The starting design is a 63-residue helical minibinder that lies against a SnoaL-like domain-containing protein from Dokdonia, with one loop running alongside a target strand. Every structure and binding outcome here is predicted by computation rather than measured.

Target: MSNVDKQKLEVIKSYMTAYNSFDVEGMLKNLSPNVTFKNSTNEVVDLVTNGIDEFKAQAEKATSYFSNREQKIINTIQENGIITIDIDYTGTLAIDLPNGLKEGTILEMQGKSIFRFVGLQIIEINDFS

Starting binder: MLEEIFEFVAEKLEEAYEENGVIRDPFEASEELIYEYLETFGEEFSDEEVDEVFRRLFEYFRI

Backbone model:
Amino acid sequence: MSNVDKQKLEVIKSYMTAYNSFDVEGMLKNLSPNVTFKNSTNEVVDLVTNGIDEFKAQAEKATSYFSNREQKIINTIQENGIITIDIDYTGTLAIDLPNGLKEGTILEMQGKSIFRFVGLQIIEINDFS
Amino acid sequence: MLEEIFEFVAEKLEEAYEENGVIRDPFEASEELIYEYLETFGEEFSDEEVDEVFRRLFEYFRI
């Protein structure tokens, strides 16, 4: 793994630490102003943000969904400025969901996140679960 | 009609949570229950209706 690849991985770890602690400003620290974010659940794209302002607004909203949350990095693959990680996700709901799951319900799921970089700034995040 | 599907899903997820203390892969679990409901009651939904059920189910953190 090159020095640059190690630095990119540290950027992702910093992002995950901020996510797990509900630190939205920490999540923004290494994002490009033009960052794009896309979330897909079971192969259906259900959220897209364009630019850091839309990302921040969504990230702030998302802090209200869970009373605790954790993305844990399980595996990492690096190719040409793209880092793909496999994630174990755990969270406790702070709200009720339309499928009947109530506040306080503990959820677990597996996911994948794909990060694209220019230099040490993240320009694209694609989350899959 | 869609309310009946979600009521079925909710009942089954509650039973699973009481038994296991956690819901694993909640979207997949809900999807399986939706298809179970459709098979059990013989109702047929259009592709658009199925898409709407899933859209409602997993709006990113219920916006």
């Amino acid at each position: 793994m090159s020095n640059v690849d190690k630095q990119k991985l540290e950027v992702i770890k910093s992002y995950m630490t901020a996510y797990n602690s509900f630190d939205v400003e920490g999540m923004l620290k290494n994002l490009s102003p033009n960052v794009t974010f896309k979330n897909s659940t079971n192969e259906v794209v259900d959220l897209v943000t364009n630019g850091i302002d839309e990302f921040k607004a969504q990230a702030e909203k998302a802090t209200s969904y869970f009373s605790n949350r954790e993305q844990k990095i399980i595996n990492t693959i690096q190719e040409n400025g793209i880092i793909t990680i496999d994630i174990d996700y755990t969270g406790t709901l702070a709200i009720d969901l339309p499928n009947g799951l109530k506040e306080g319900t503990i959820l677990e799921m597996q996911g994948k996140s794909i990060f694209r970089f220019v230099g040490l700034q993240i320009i694209e995040i694609n989350d899959f679960s | 009609m869609l309310e009946e599907i979600f009521e079925f899903v909710a009942e089954k997820l509650e039973e699973a949570y009481e038994e296991n203390g956690v819901i694993r892969d909640p979207f997949e679990a809900s999807e399986e229950l939706i298809y179970e409901y459709l098979e059990t009651f013989g109702e047929e939904f259009s592709d658009e209706e199925v898409d709407e059920v899933f859209r409602r189910l997993f709006e990113y953190f219920r916006i």

The binder's Ile23 and Asn-sized Asp25 make backbone hydrogen bonds along the target strand spanning Ile106 to Glu108, and binder Arg24 forms a salt bridge with target Glu108. The binder's helices reach target Leu101, Asn99, Thr41 and Asn42. Below, residues belong to the binder unless marked as the target's.

Q: Which direction does predicted binding move with L13Y, G21Y and V22W?

A: Sharply downward, leaving no reliable pose. In the parent sequence, the best design so far, Leu13 contacts target Leu101 and Val22 lies against the target strand. Three bulky rings may overcrowd this region.

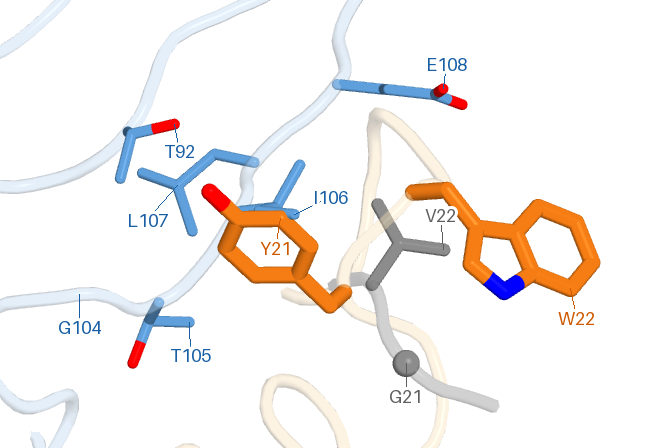
V22W and G21Y overlaid on the parent pose near target Ile106 and Glu108, with old side chains gray, new ones orange and target residues blue. Each close-up shows one of several predicted models, with close polar atoms joined by dashes; a bond that most other predictions lack is treated as absent in the text.

Q: Does the F6W, L13V, F61Y, R62E variant retain less predicted affinity than the parent sequence?

A: Yes, far less, and its placement is uncertain. Only Leu13 has a substantial contact beforehand, with target Leu101. Valine may fall short of it, though no change is isolated.

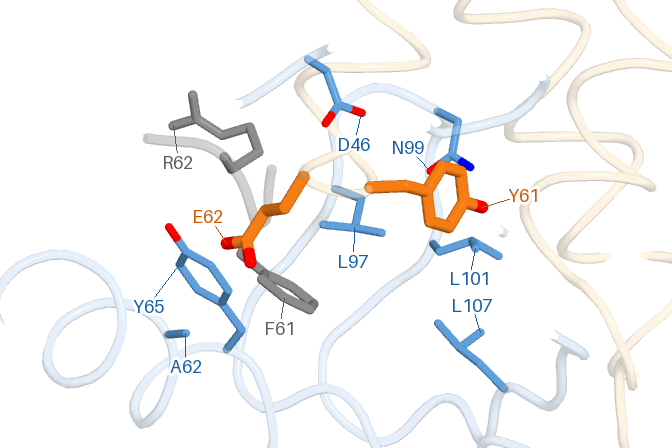
F61Y and R62E overlaid on the parent pose near target Asp46, Tyr65 and Leu97.

Q: Would you kindly tell me whether L13M, I23L and L57V tighten or loosen predicted binding?

A: They loosen it greatly, and no dependable complex emerges. Ile23 pairs with the backbone of target Ile106 and Glu108; its beta-branching may suit that extended shape better than leucine does.

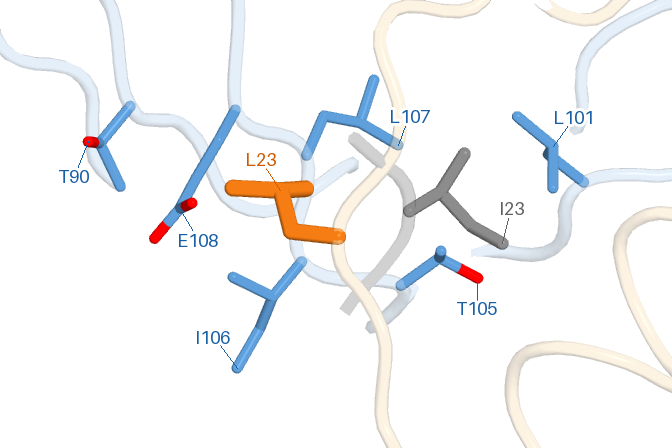
I23L overlaid on the parent pose near target Leu101 and Leu107.

Q: Which way does predicted binding move with P26G?

A: Far downward, with no settled pose. Pro26 rests on target Leu107 and Met109. Glycine probably leaves this hydrophobic patch uncovered and loosens the start of the second helix.

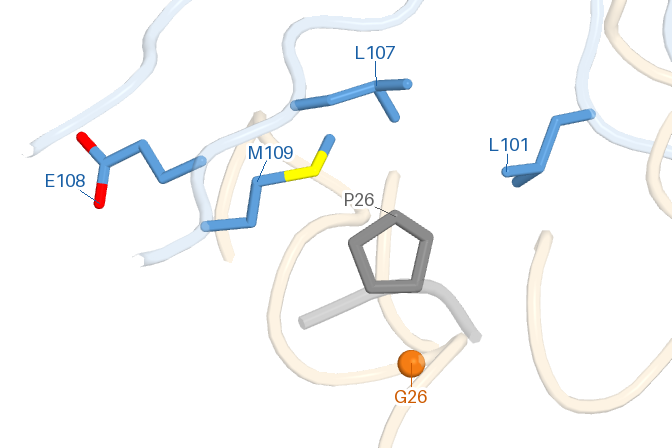
P26G overlaid on the parent pose near target Leu107 and Met109.

Q: Does the Y17N variant retain less predicted affinity than the parent sequence?

A: Yes, it retains less. Tyr17 covers target Thr105 and Ile106 and hydrogen-bonds to the target backbone. Asparagine keeps only the contact with target Thr105, suggesting it is too small here.

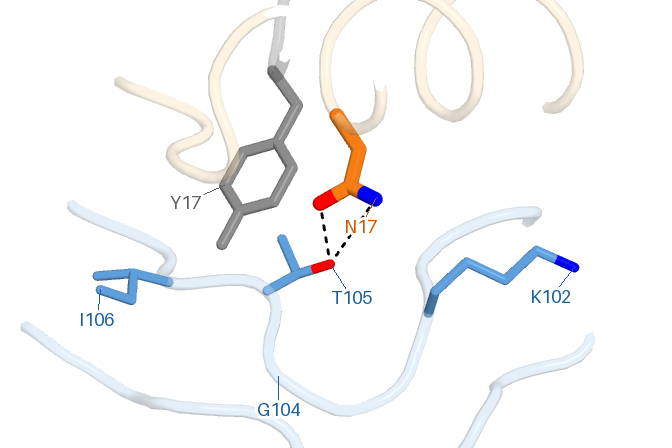
Y17N beside target Gly104, Thr105 and Ile106.

Q: Could you tell me whether D25N is predicted to bind more tightly or more loosely?

A: More tightly, and it becomes the parent sequence. The backbone bond to target Glu108 persists, so removing a negative charge near that glutamate plausibly helps. Glu14 also gains contacts with target Leu101 and Lys102.

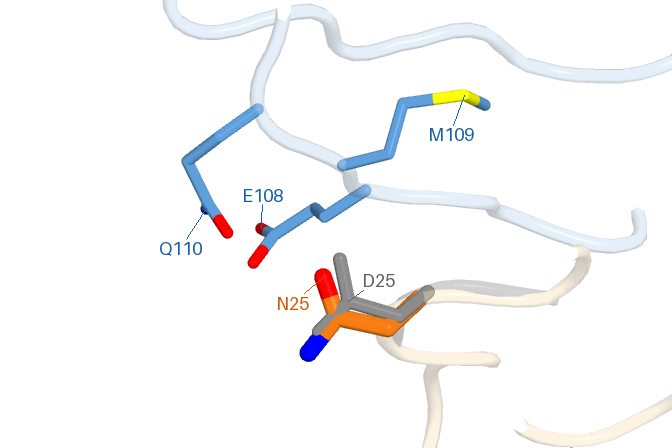
D25N beside target Glu108, Met109 and Gln110.

Q: Where does predicted binding go with E14Y, N25I, F27Y and I63Q?

A: Steeply downward, without a trustworthy pose. In the parent sequence, Ile63 now nestles against target Phe37, Phe55 and Ala59. Polar glutamine may suit them poorly, but the other changes also alter contacting residues.

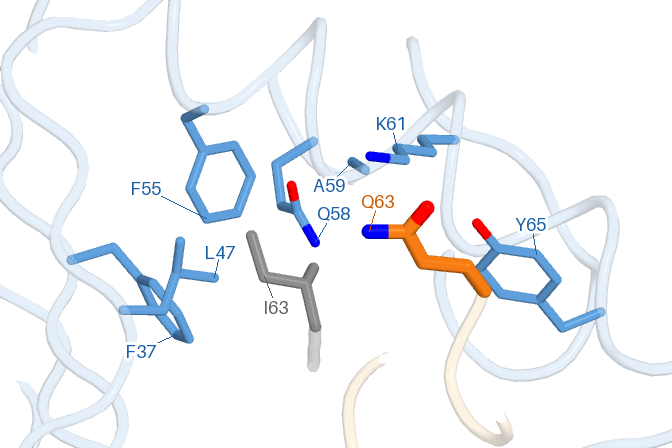
I63Q overlaid on the parent pose near target Phe37, Phe55 and Ala59.

Q: Does the A10V, F27K, R62Y variant retain less predicted affinity?

A: No, it holds more, and all three changes carry forward. Tyr62 replaces a salt bridge to target Asp46 with hydrogen bonds and adds packing against target Asn39 and Gln58. Lys27 hydrogen-bonds to target Thr41 and Ser129, polar residues that phenylalanine only leans on, while Val10 reaches target Asn99. Any of these could contribute.

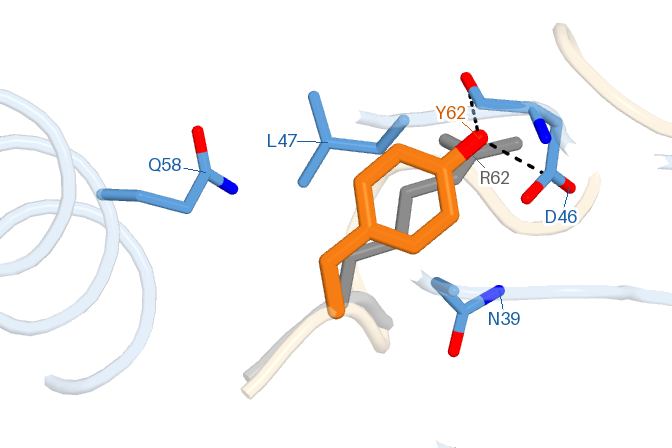
R62Y beside target Asn39, Asp46, Leu47 and Gln58.

Q: Would you tell me whether E31Q, L57S and E59Y tighten or loosen predicted binding?

A: They loosen it greatly. Gln31 gains a hydrogen bond to target Asn42, Ser57 keeps the backbone bond to target Asn99, and Tyr59 finds no lasting partner, so local contacts explain little. Farther away, Glu14 loses contacts with target Leu101 and Lys102.

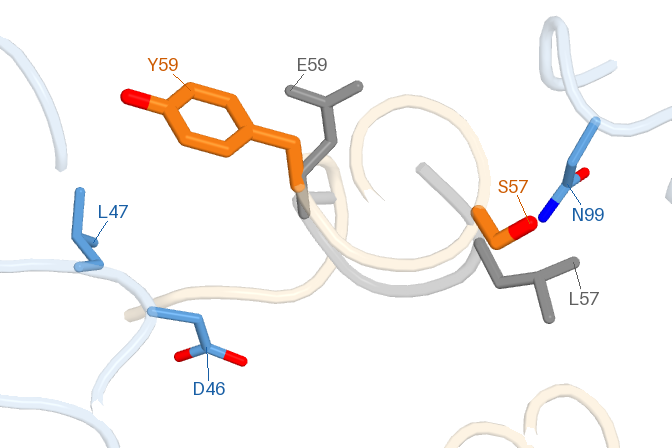
E59Y and L57S with target Asp46, Leu47 and Asn99.

Q: Which direction does predicted binding take with Y17W, I23K and Y60W?

A: Far downward, and the binder cannot be placed reliably. Lysine puts a charge where Ile23 meets target Leu107. Tryptophan may also be too large for Tyr17's place on the strand or Tyr60's between target Tyr65 and Leu97.

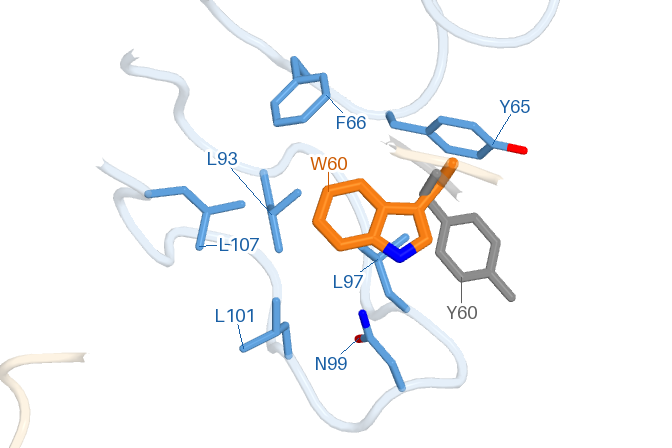
Y60W near target Tyr65, Leu97 and Asn99.

Q: Does the V22A, L57I, Y62R, I63L variant retain less predicted affinity?

A: Yes, much less, with no convincing pose. Alanine trims Val22, which lies along the target strand, and arginine removes the ring that meets target Asn39 and Leu47. Lost packing is a plausible cause.

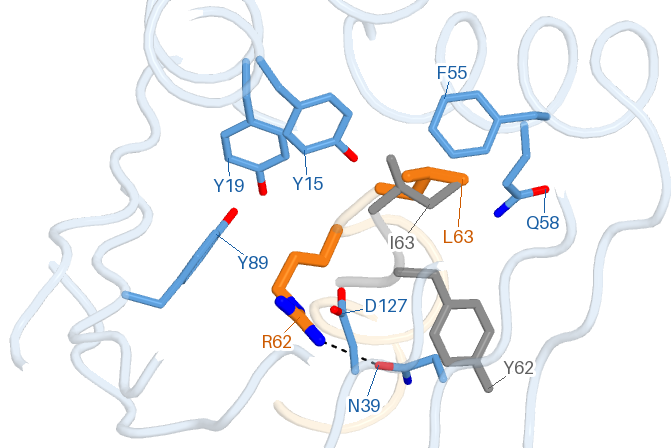
I63L and Y62R near target Tyr19, Asn39 and Phe55.

Q: Could you say whether E14M, Y17F and F54L tighten or loosen predicted binding?

A: They tighten it, and all join the parent sequence. Met14 stays against target Leu101 and Lys102, and Phe17 covers target Gly104 through Ile106. Both give up hydrogen bonds, suggesting that nonpolar coverage matters more here. Leu54 only grazes target Asn42.

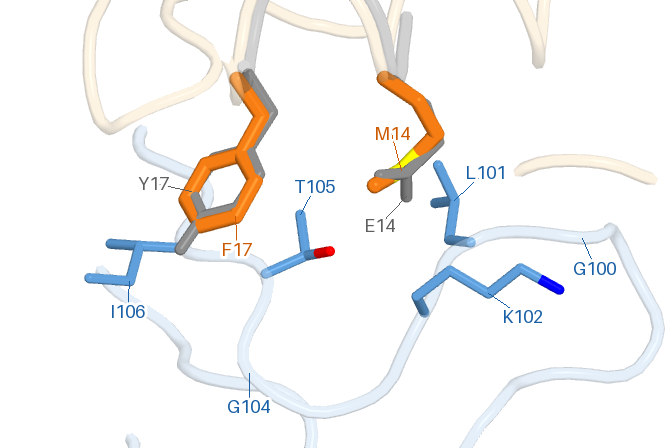
E14M and Y17F beside target Leu101, Lys102 and Thr105.

Q: Which way do F17N, R56A and Y60R move predicted binding?

A: Sharply downward. Asn17 scarcely reaches the target strand, and Arg60 loses tyrosine's packing against target Tyr65 and Leu97 through Asn99. Arg56 has little contact to lose, so the missing rings probably matter most.

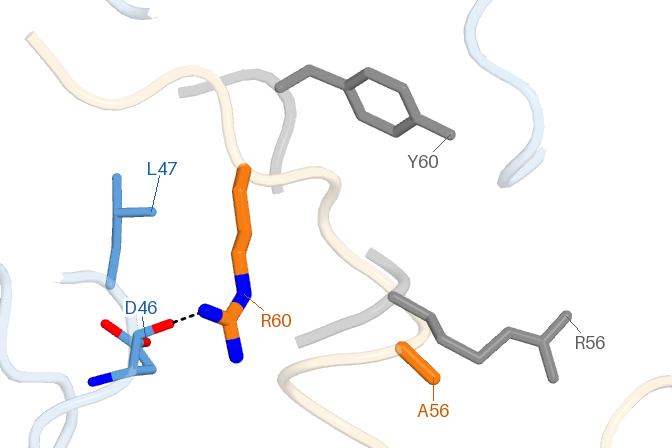
Y60R and R56A with target Asp46 and Leu47, the parent binder overlaid on the variant's pose.

Q: Does the L13M, N25K, L54R variant retain less predicted affinity than the parent sequence?

A: Yes, it retains less. All three positions keep their contacts, leaving the cause unclear. Elsewhere, Ile23 slips off target Leu107 and Phe61 off target Met109.

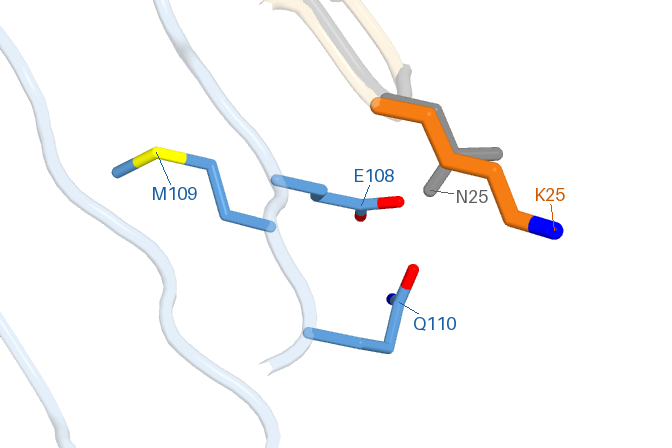
N25K beside target Glu108, Met109 and Gln110.

Q: Would you kindly say whether L13N, F17V, R56P and Y62E tighten or loosen predicted binding?

A: They loosen it greatly. Glu62 brings a like charge near target Asp46, where tyrosine offers a hydrogen bond, and Val17 shifts from the strand to target Leu101 and Lys102. Proline may also distort the third helix.

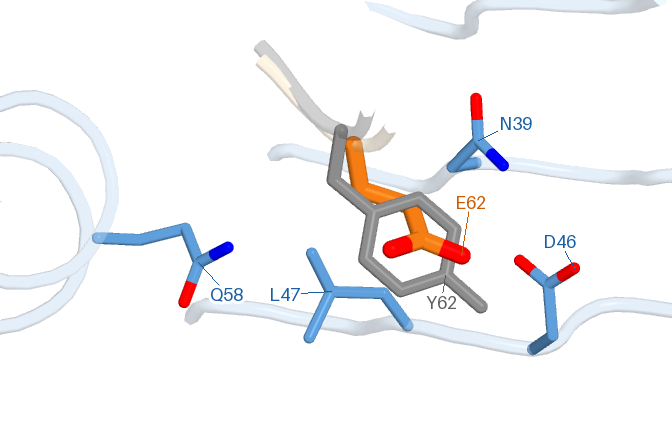
Y62E beside target Asn39, Asp46 and Leu47.

Q: Which direction does predicted binding move with F6L, P26L, F45A and D51N?

A: Upward, and all four are kept. Leu26 still covers target Leu107 and Met109 and adds a backbone hydrogen bond with target Glu108, plausibly through the amide hydrogen that proline lacks. Asn51 gains a bond to target Asn42, while Leu6 and Ala45 make no sustained contact. The individual effects remain unseparated.

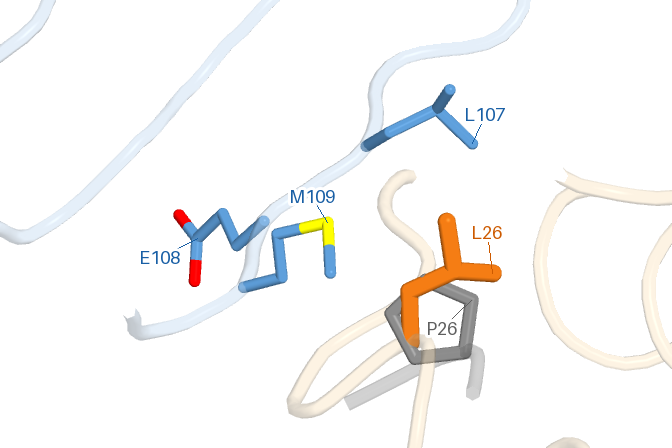
P26L beside target Leu107, Glu108 and Met109.

Q: Does the F17Q, G21V, V22L, N51Y variant retain less predicted affinity?

A: Yes, far less. Gln17 covers less of the strand than phenylalanine, Leu22 nearly disengages, and Ile23 loses its backbone bond with target Ile106. Tyr51's new contacts with target Thr41, Val44 and Asp46 apparently cannot compensate.

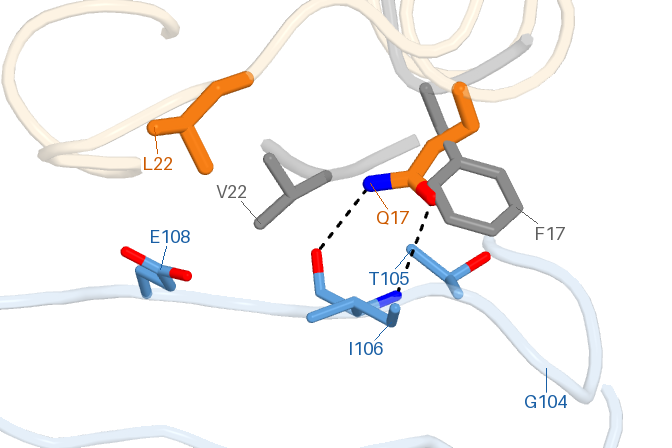
F17Q and V22L near target Thr105, Ile106 and Glu108.

The best design carries F6L, A10V, E14M, Y17F, D25N, P26L, F27K, F45A, D51N, F54L and R62Y. It is predicted to bind far better than the start, with a confidently modelled interface.

Final binder: MLEEILEFVVEKLMEAFEENGVIRNLKEASEELIYEYLETFGEEASDEEVNEVLRRLFEYFYI

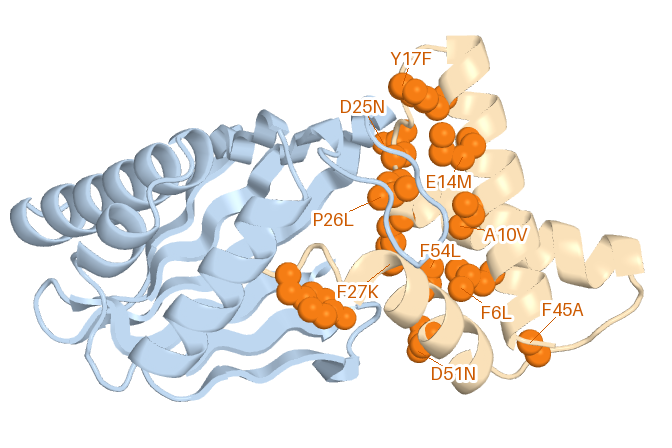
The final complex, with the target pale blue, the binder pale orange and the changed side chains as orange spheres.

The predictions favor a binder whose residues 23, 25 and 26 pair with the backbone of the target strand at Ile106 and Glu108. That stretch does best with beta-branched Val22 and Ile23, neutral Asn25, and a hydrophobic residue at 26 covering target Leu107 and Met109. Nearby, the favored design sets Leu13 and Met14 against target Leu101 and a phenyl ring at 17 over target Thr105 and Ile106.

Polar Lys27 and Asn51 appear to suit the region around target Asn42. At the binder's tail, the predictions favor Tyr60 against target Tyr65 and Leu97, Tyr62 bonding to target Asp46, and Ile63 against target Phe37 and Phe55.

They disfavor glycine at 26, asparagine at 17 and aspartate at 25. Less certainly, because these changes come in groups, they also disfavor bulk at 21 and 22, charge at 23 or 60, an acid at 62 and a polar side chain at 63.